# Edits to a minibinder against a Paenibacillus alvei transglycosylase

The target is a transglycosylase from Paenibacillus alvei.

Target sequence: MSGIVTTCDTGCGKQFTIDDFQHLDVDNGKVKTYFICPHCKQEYLVFYADDEVRRLQWNIGVVQQLFADPRANHIEAARMESKIKEAIKARMDELRIQIEGEATT

Starting binder sequence: MKKKLGKKKLIKFFKKVLIIITTFPDKKTRRPFLQIAEQVMEQMEEYFEENKDSGDKEIKSLRAFFEYFKKKFEEFRKKR

Backbone model:
């Protein structure tokens, strides 16, 4: 399998290969993004996303492209990136609490 | 011999990794993800070496974007 090699640090310790992240619908438009060790099935959570997180991720991707443009205002791009990054983190933290707290009940 | 990602898949995956690096806080996944980012960097460097004589505007733009990625990777690697 072609891809990217990593190590199962919190599981079996074996190397494994991924070529994309996995996605699982967990609740009404909320999607879990993760990767998994095929040997021991240890999951590695990357984030949970809803429509708001997906929109913000699209927006930060657009802003990040400005850093490849020498004519763009990189100081302003950095301010925009920081603001969007904070919004993404805040919503992802909320989603994790909602999803993982609900699973324990 | 380990197979590389195809060009289009590599570029798509690289862009995903950059977004995750800039917003990624999860300590448990940090080390496996750091290894993923390092491998992506290696494959991107090989891609640029294979295309080092290209005058293609798209490749030049991607190089500039990759330099930004390397900066973010170092920031991520130094976080505790």
């Amino acid at each position: 399998m072609s891809g990217i090699v990593t190590t199962c640090d919190t599981g079996c310790g074996k190397q494994f290969t991924i070529d994309d992240f996995q996605h699982l619908d967990v609740d009404n438009g909320k999607v879990k993004t993760y990767f998994i060790c095929p040997h021991c099935k240890q999951e590695y959570l990357v984030f949970y996303a809803d429509d708001e997180v997906r929109r913000l991720q699209w927006n930060i991707g657009v802003v990040q492209q400005l850093f490849a443009d020498p004519r763009a205002n990189h100081i302003e791009a950095a301010r925009m990136e920081s603001k969007i990054k904070e919004a993404i983190k805040a919503r992802m933290d909320e989603l994790r609490i909602q999803i993982e707290g609900e699973a324990t009940t | 011999m380990k197979k590389k990602l195809g060009k289009k898949k590599l570029i798509k995956f690289f862009k995903k990794v950059l977004i995750i690096i800039t917003t990624f806080p999860d300590k448990k996944t940090r080390r496996p993800f750091l290894q993923i980012a390092e491998q992506v960097m290696e494959q991107m460097e090989e891609y640029f070496e294979e295309n080092k004589d290209s005058g293609d505007k798209e490749i030049k733009s991607l190089r500039a974007f990759f330099e930004y990625f390397k900066k973010k990777f170092e920031e991520f690697r130094k976080k505790r």

All structures and binding effects described here are inferred by computation, not observed in experiments.

## Lys28 to Asn, Thr29 to Ile

The first candidate has asparagine in place of Lys28, which only grazes the target, and isoleucine in place of Thr29, which contacts target Phe35, Tyr44 and Leu45 and hydrogen-bonds to the Leu45 backbone. Given these edits, it is expected to bind less well than the starting design, which remains the baseline until a candidate improves on it. Ile29 meets target Leu45 and Val46 without the hydrogen bond, and its extra bulk may fit poorly.

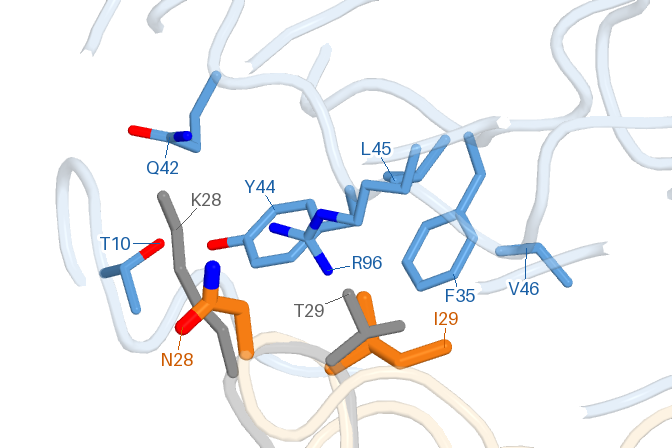
Isoleucine replaces Thr29 and asparagine replaces Lys28 near target Tyr44, Leu45 and Val46, with old side chains gray, new ones orange and target residues blue. Throughout, dashed lines are the polar contacts of just the one model drawn; a bond that most other predictions lack is treated as absent in the text.

## Phe24 to Ala, Tyr68 to His

Alanine goes in place of Phe24, a loop residue against target Val46, and histidine in place of Tyr68, which contacts target Gln64 and Phe67 and hydrogen-bonds to Glu81. When both are introduced, the modelled complex is far weaker. Ala24 makes little contact, His68 keeps only target Phe67, and binder Thr29 loses its aromatic partners. These losses may add up, but neither edit can be blamed alone.

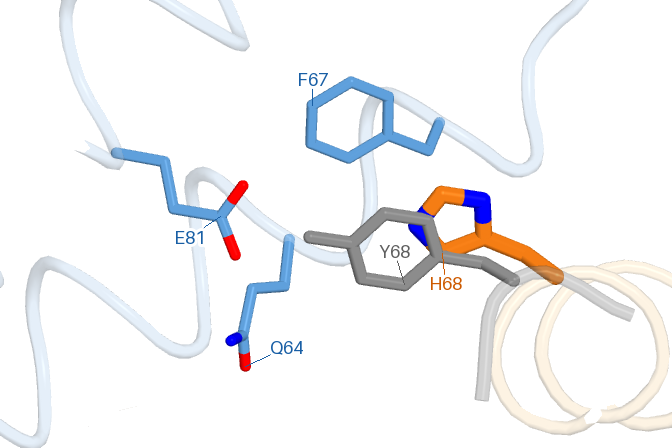
Histidine replaces Tyr68 beside target Gln64, Phe67 and Glu81.

## Ile20 to Thr, Arg31 to Ile

This candidate has threonine in place of Ile20, which rests on target Phe21, Val46 and Phe47, and isoleucine in place of Arg31, which salt-bridges target Asp9. Compared with the baseline, its predicted binding is judged equivalent. Thr20 retains only target Val46, and Ile31 touches Asp9 without pairing charges, suggesting that neither original side chain is essential.

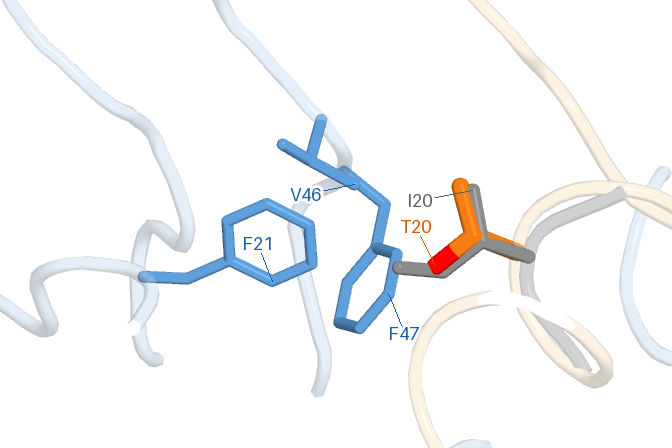
Threonine replaces Ile20 near target Phe21, Val46 and Phe47.

## Lys9 to Tyr, Gln35 to Thr

Binder Lys9 salt-bridges target Asp19, and binder Gln35 hydrogen-bonds to target Thr6 and Thr7. With tyrosine in place of Lys9 and threonine in place of Gln35, predicted binding stays put. Tyr9 finds no stable partner, while Thr35 simply leans on target Thr6. The lost polar bonds may be worth little because water competes for them.

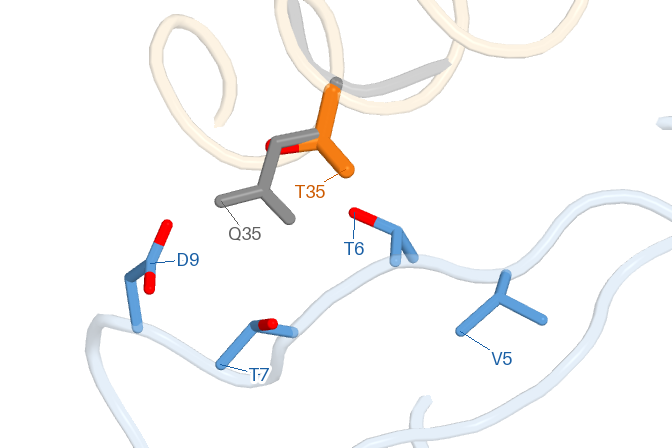
Threonine replaces Gln35 beside target Thr6 and Thr7.

## Pro32 to Gln, Tyr68 to His

Glutamine goes in place of Pro32, which contacts target Asp9, Phe35 and Tyr44, and histidine in place of Tyr68, the partner of target Gln64, Phe67 and Glu81. Given these edits, the candidate is expected to surpass the baseline in binding, and both are carried forward.

Gln32 keeps the aromatic contacts and a backbone hydrogen bond to target Thr6, and adds bonds to target Asp9 and the Thr7 backbone. His68 holds target Phe67 and Glu81. Glutamine can donate hydrogen bonds and suits a helix better than proline, so it plausibly helps, though its effect is not isolated.

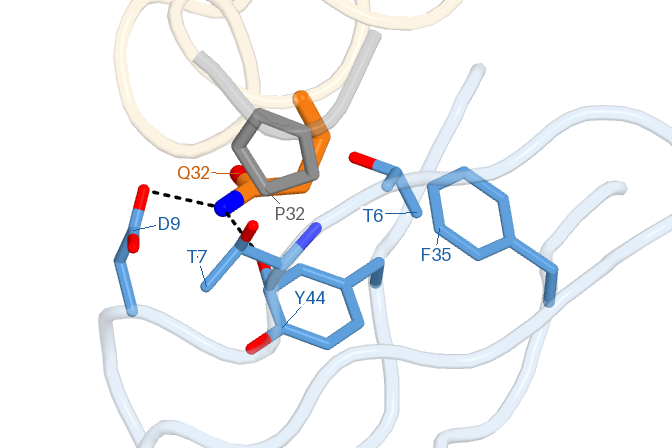
Glutamine replaces Pro32 among target Thr6, Thr7, Asp9, Phe35 and Tyr44.

## Lys15 to Tyr, Thr23 to Ser

The edits are tyrosine in place of Lys15, which brushes target Gln65, and serine in place of Thr23, which lies against target Lys85 and Ile88. When they are introduced, the computed complex is weaker. Tyr15 stays peripheral, while Ser23 shifts to target Phe47 and Met92 and hydrogen-bonds to Gln57. Binder Thr22 loses its bond to target Gln64, so the first helix may sit less favorably.

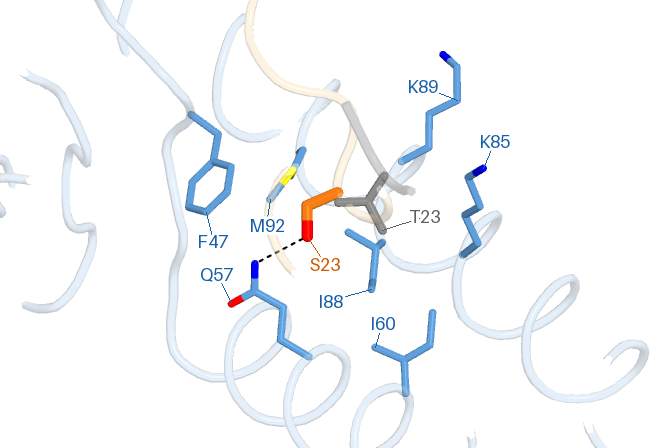
Serine replaces Thr23 among target Phe47, Gln57, Lys85, Ile88 and Met92.

## Phe13 to His, Phe65 to Met

This candidate has histidine in place of Phe13, which covers target Ile4 and Ile18 through Phe21, and methionine in place of Phe65, which contacts target Gln64, Gln65 and Ala68. Its predicted binding is judged equivalent to the baseline's. Met65 keeps both glutamines, but His13 only skims target Ser2. The contacts do not explain why so much packing is dispensable.

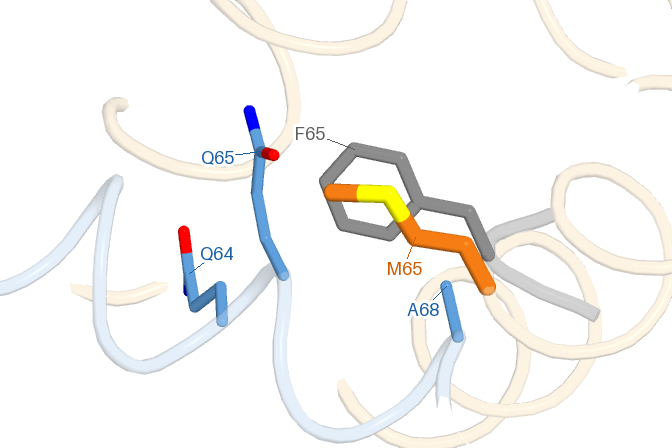
Methionine replaces Phe65 beside target Gln64, Gln65 and Ala68.

## Thr23 to Trp, Ile36 to Trp

Binder Thr23 meets target Lys85 and Ile88, and binder Ile36 sits on target Ile4, Ile18 and Phe35. With tryptophan in place of each, predicted binding goes down sharply. Trp23 reaches target Val46, Phe47, Lys89, Met92 and Arg96 and hydrogen-bonds to Asp93, while Trp36 trades target Phe35 for Phe21. Despite their new contacts, the large rings probably disturb the surrounding fit.

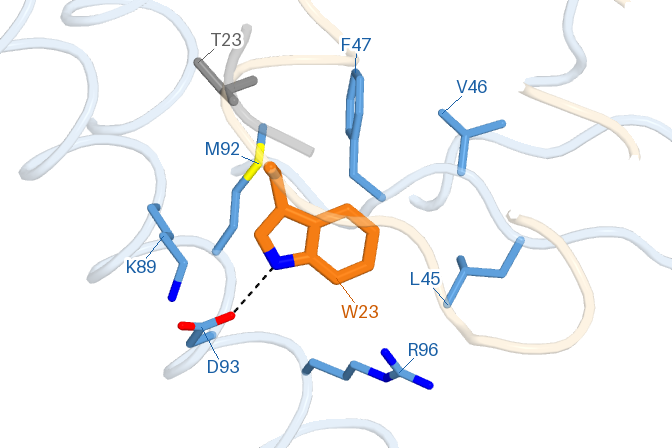
Tryptophan replaces Thr23 near target Val46, Phe47, Met92 and Asp93.

## Leu18 to Trp, Gln39 to Ser

Tryptophan goes in place of Leu18, which touches target Gln64, and serine in place of Gln39, which touches target Ile4 and Val5. Given these edits, the candidate is expected to fall short of the baseline in binding. Trp18 hydrogen-bonds to target Gln64, and Ser39 to the target's Val5 backbone. These bonds may not repay packing lost nearby, including that of binder Ile19 against target Ile60.

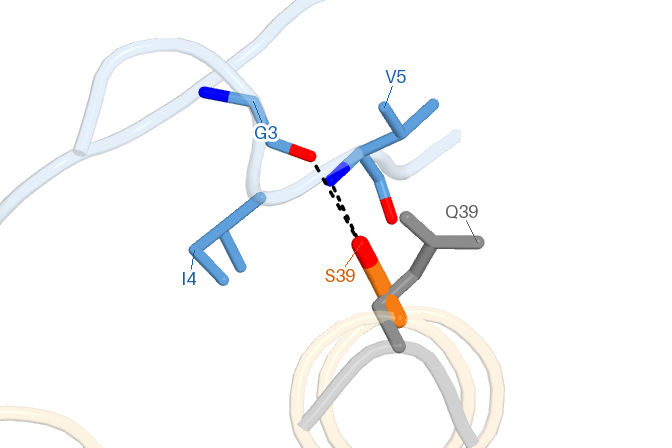
Serine replaces Gln39 beside target Gly3, Ile4 and Val5.

## Thr22 to Gln, Thr29 to Phe

Binder Thr22 hydrogen-bonds to target Gln64 and contacts Glu81 and Lys85, while binder Thr29 engages target Tyr44 and Leu45. When glutamine is introduced in place of Thr22 and phenylalanine in place of Thr29, the modelled complex is much weaker. Gln22 keeps only target Lys85, and Phe29 spreads over target Thr10, Tyr44 and Leu45. The lost Gln64 bond, crowding by the ring, or both could be responsible.

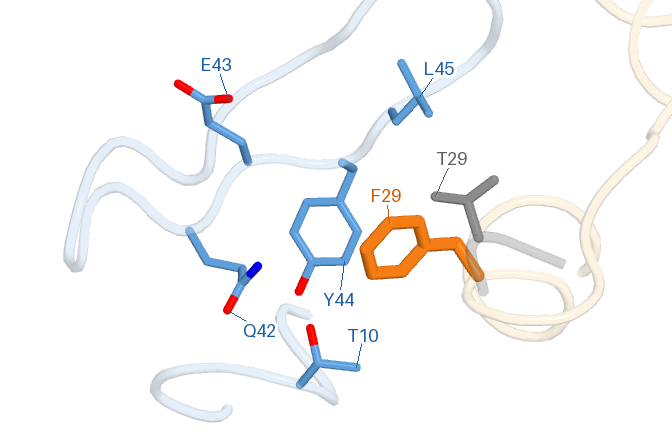
Phenylalanine replaces Thr29 near target Thr10, Tyr44 and Leu45.

## Phe33 to Gln, Phe65 to Leu

This candidate has glutamine in place of Phe33, which contacts target Phe21, Phe35 and Val46, and leucine in place of Phe65, which lies along target Gln64, Gln65 and Ala68. Against the baseline, its computed binding is judged about equal. Both new residues make only glancing contact, suggesting that neither ring is required.

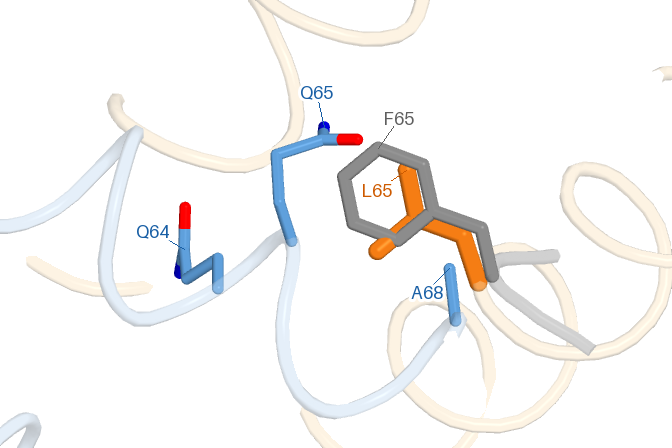
Leucine replaces Phe65 near target Gln64, Gln65 and Ala68.

## Ile36 to Phe, Gln43 to His

Binder Ile36 occupies the hydrophobic patch of target Ile4, Ile18 and Phe35, and binder Gln43 hydrogen-bonds to the target's Gly3 backbone. With phenylalanine in place of Ile36 and histidine in place of Gln43, predicted binding drops steeply. His43 loses the bond, and Phe36, like the earlier tryptophan, exchanges target Phe35 for Phe21. The patch may lack room for a ring, although each ring comes with a second edit.

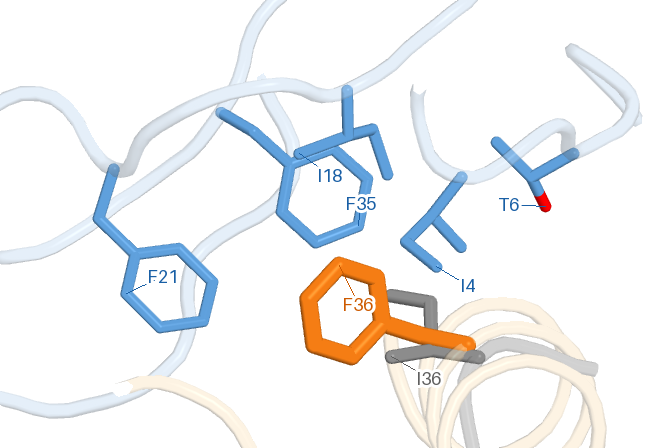
Phenylalanine replaces Ile36 among target Ile4, Ile18, Phe21 and Phe35.

## Arg31 to Gln, Lys72 to Phe

Glutamine goes in place of Arg31 and phenylalanine in place of Lys72, residues that salt-bridge target Asp9 and Glu81, respectively. Given these edits, binding is expected to fall far short of the baseline's. Both bridges vanish, though Phe72 still touches target Glu81. Since an earlier candidate tolerates losing Arg31, a nonpolar ring against the glutamate is the likelier cause.

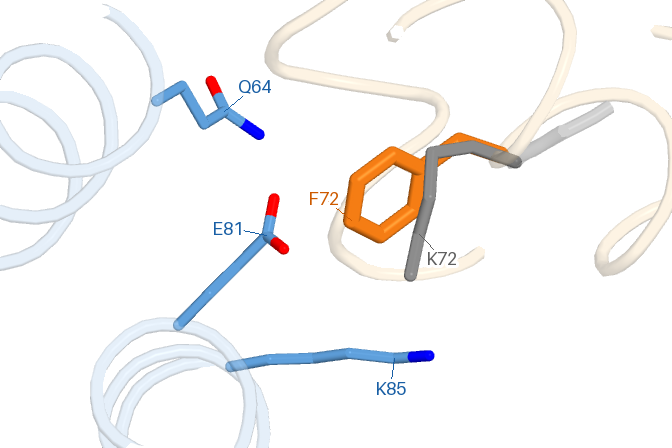
Phenylalanine replaces Lys72 near target Gln64, Glu81 and Lys85.

## His68 to Trp, Lys72 to Asn

Binder His68 contacts target Phe67 and hydrogen-bonds to Glu81, the acid paired with binder Lys72. When tryptophan is introduced in place of His68 and asparagine in place of Lys72, the predicted complex is far weaker. Trp68 lies against target Gln64, Phe67 and Glu81, while Asn72 only grazes target Lys85. Glu81 loses both polar partners, which again suggests that its charge needs a complement.

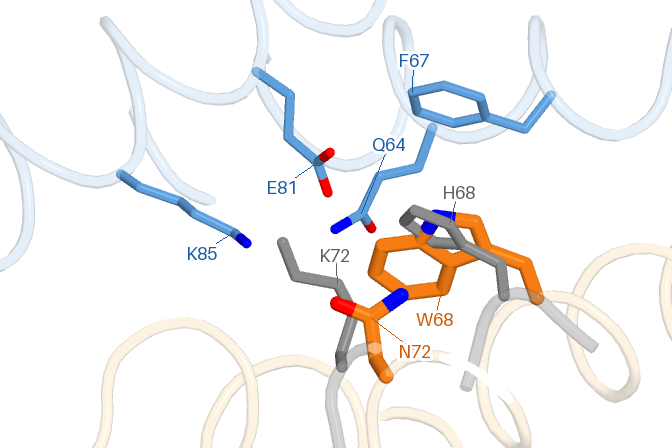
Tryptophan replaces His68 and asparagine replaces Lys72 around target Gln64, Phe67, Glu81 and Lys85.

## Ile19 to Leu, Ile20 to Met

This candidate has leucine in place of Ile19, which contacts target Ile60, and methionine in place of Ile20, which contacts target Phe21, Val46 and Phe47. Compared with the baseline, its modelled binding is judged worse. Met20 keeps the same partners, but Leu19 leaves target Ile60 for the polar Gln57. Losing that hydrophobic match may account for the decline.

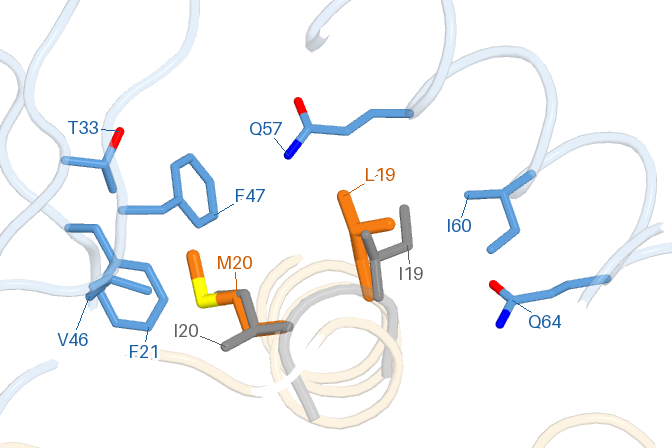
Leucine replaces Ile19 and methionine replaces Ile20 near target Phe21, Val46, Phe47, Gln57 and Ile60.

## Lys2 to His, Ala64 to Leu

Binder Lys2, in the N-terminal loop, has no lasting target contact, and Ala64, in the third helix, touches target Ala68. With histidine in place of Lys2 and leucine in place of Ala64, predicted binding goes up, and this candidate becomes the baseline. His2 settles on target Val5 and Thr17, and Leu64 spans target Ala68 and Pro70. Either or both may help by extending the packing at the interface's edges.

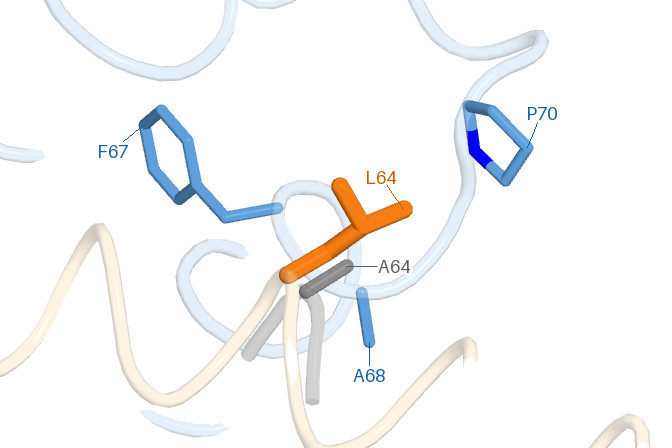
Leucine replaces Ala64 beside target Phe67, Ala68 and Pro70.

## Phe24 to Ala, Thr29 to Ala

Alanine goes in place of both Phe24, which now merely brushes target Lys89, and Thr29, which contacts target Phe35 and Tyr44 and hydrogen-bonds to the Leu45 backbone. Given these edits, the candidate is expected to equal the baseline in binding, and it is not adopted. Ala24 has no stable contact, and Ala29 only skims target Tyr44 and Leu45. Small size may matter more at position 29 than the hydrogen bond.

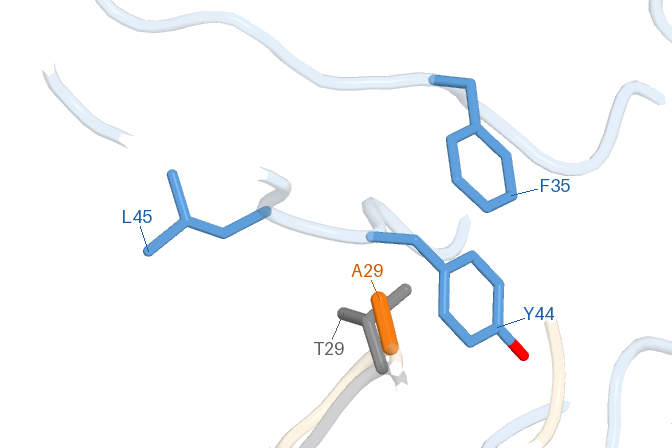
Alanine replaces Thr29 near target Phe35, Tyr44 and Leu45.

## The resulting design

The best design has histidine in place of Lys2, glutamine in place of Pro32, leucine in place of Ala64 and histidine in place of Tyr68. It is predicted to bind far better than the starting design, and its interface is modelled with confidence.

Final binder sequence: MHKKLGKKKLIKFFKKVLIIITTFPDKKTRRQFLQIAEQVMEQMEEYFEENKDSGDKEIKSLRLFFEHFKKKFEEFRKKR

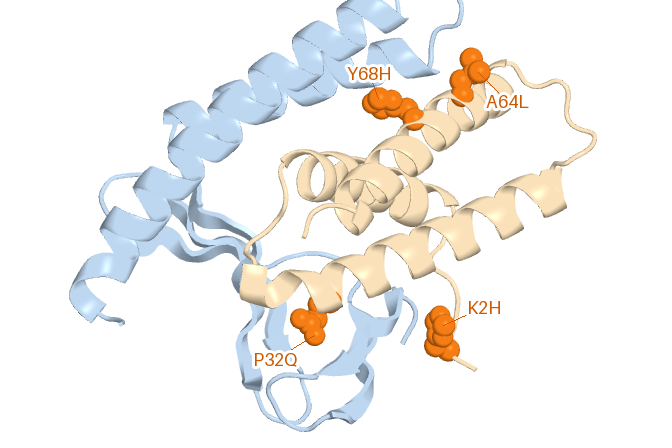
The final complex shows the target in pale blue and the binder in pale orange, with side chains that differ from the start as orange spheres.

## What this target wants from a binder

Because the edits come in pairs, preferences at single positions are inferences. The predictions favor compact hydrophobic side chains in the core: binder Ile36 against target Ile4, Ile18 and Phe35, and binder Ile19 against target Ile60. They also favor matched polar partners, especially a positive Lys72 beside His68 to meet target Glu81. Binder Gln32 suits target Thr7 and Asp9, and threonines at binder positions 22 and 23 suit target Gln64 and Ile88. At the edges, the added packing of binder His2 and Leu64 is favored as a pair.

The predictions disfavor aromatic rings at binder positions 23, 29 and 36, and loss of the charge at 72. Even conservative edits at 19 and 23 accompany weaker predicted binding, whereas positions 9, 13, 33, 35 and 65 tolerate the replacements tried. New contacts appear most useful when they leave the core fit in place.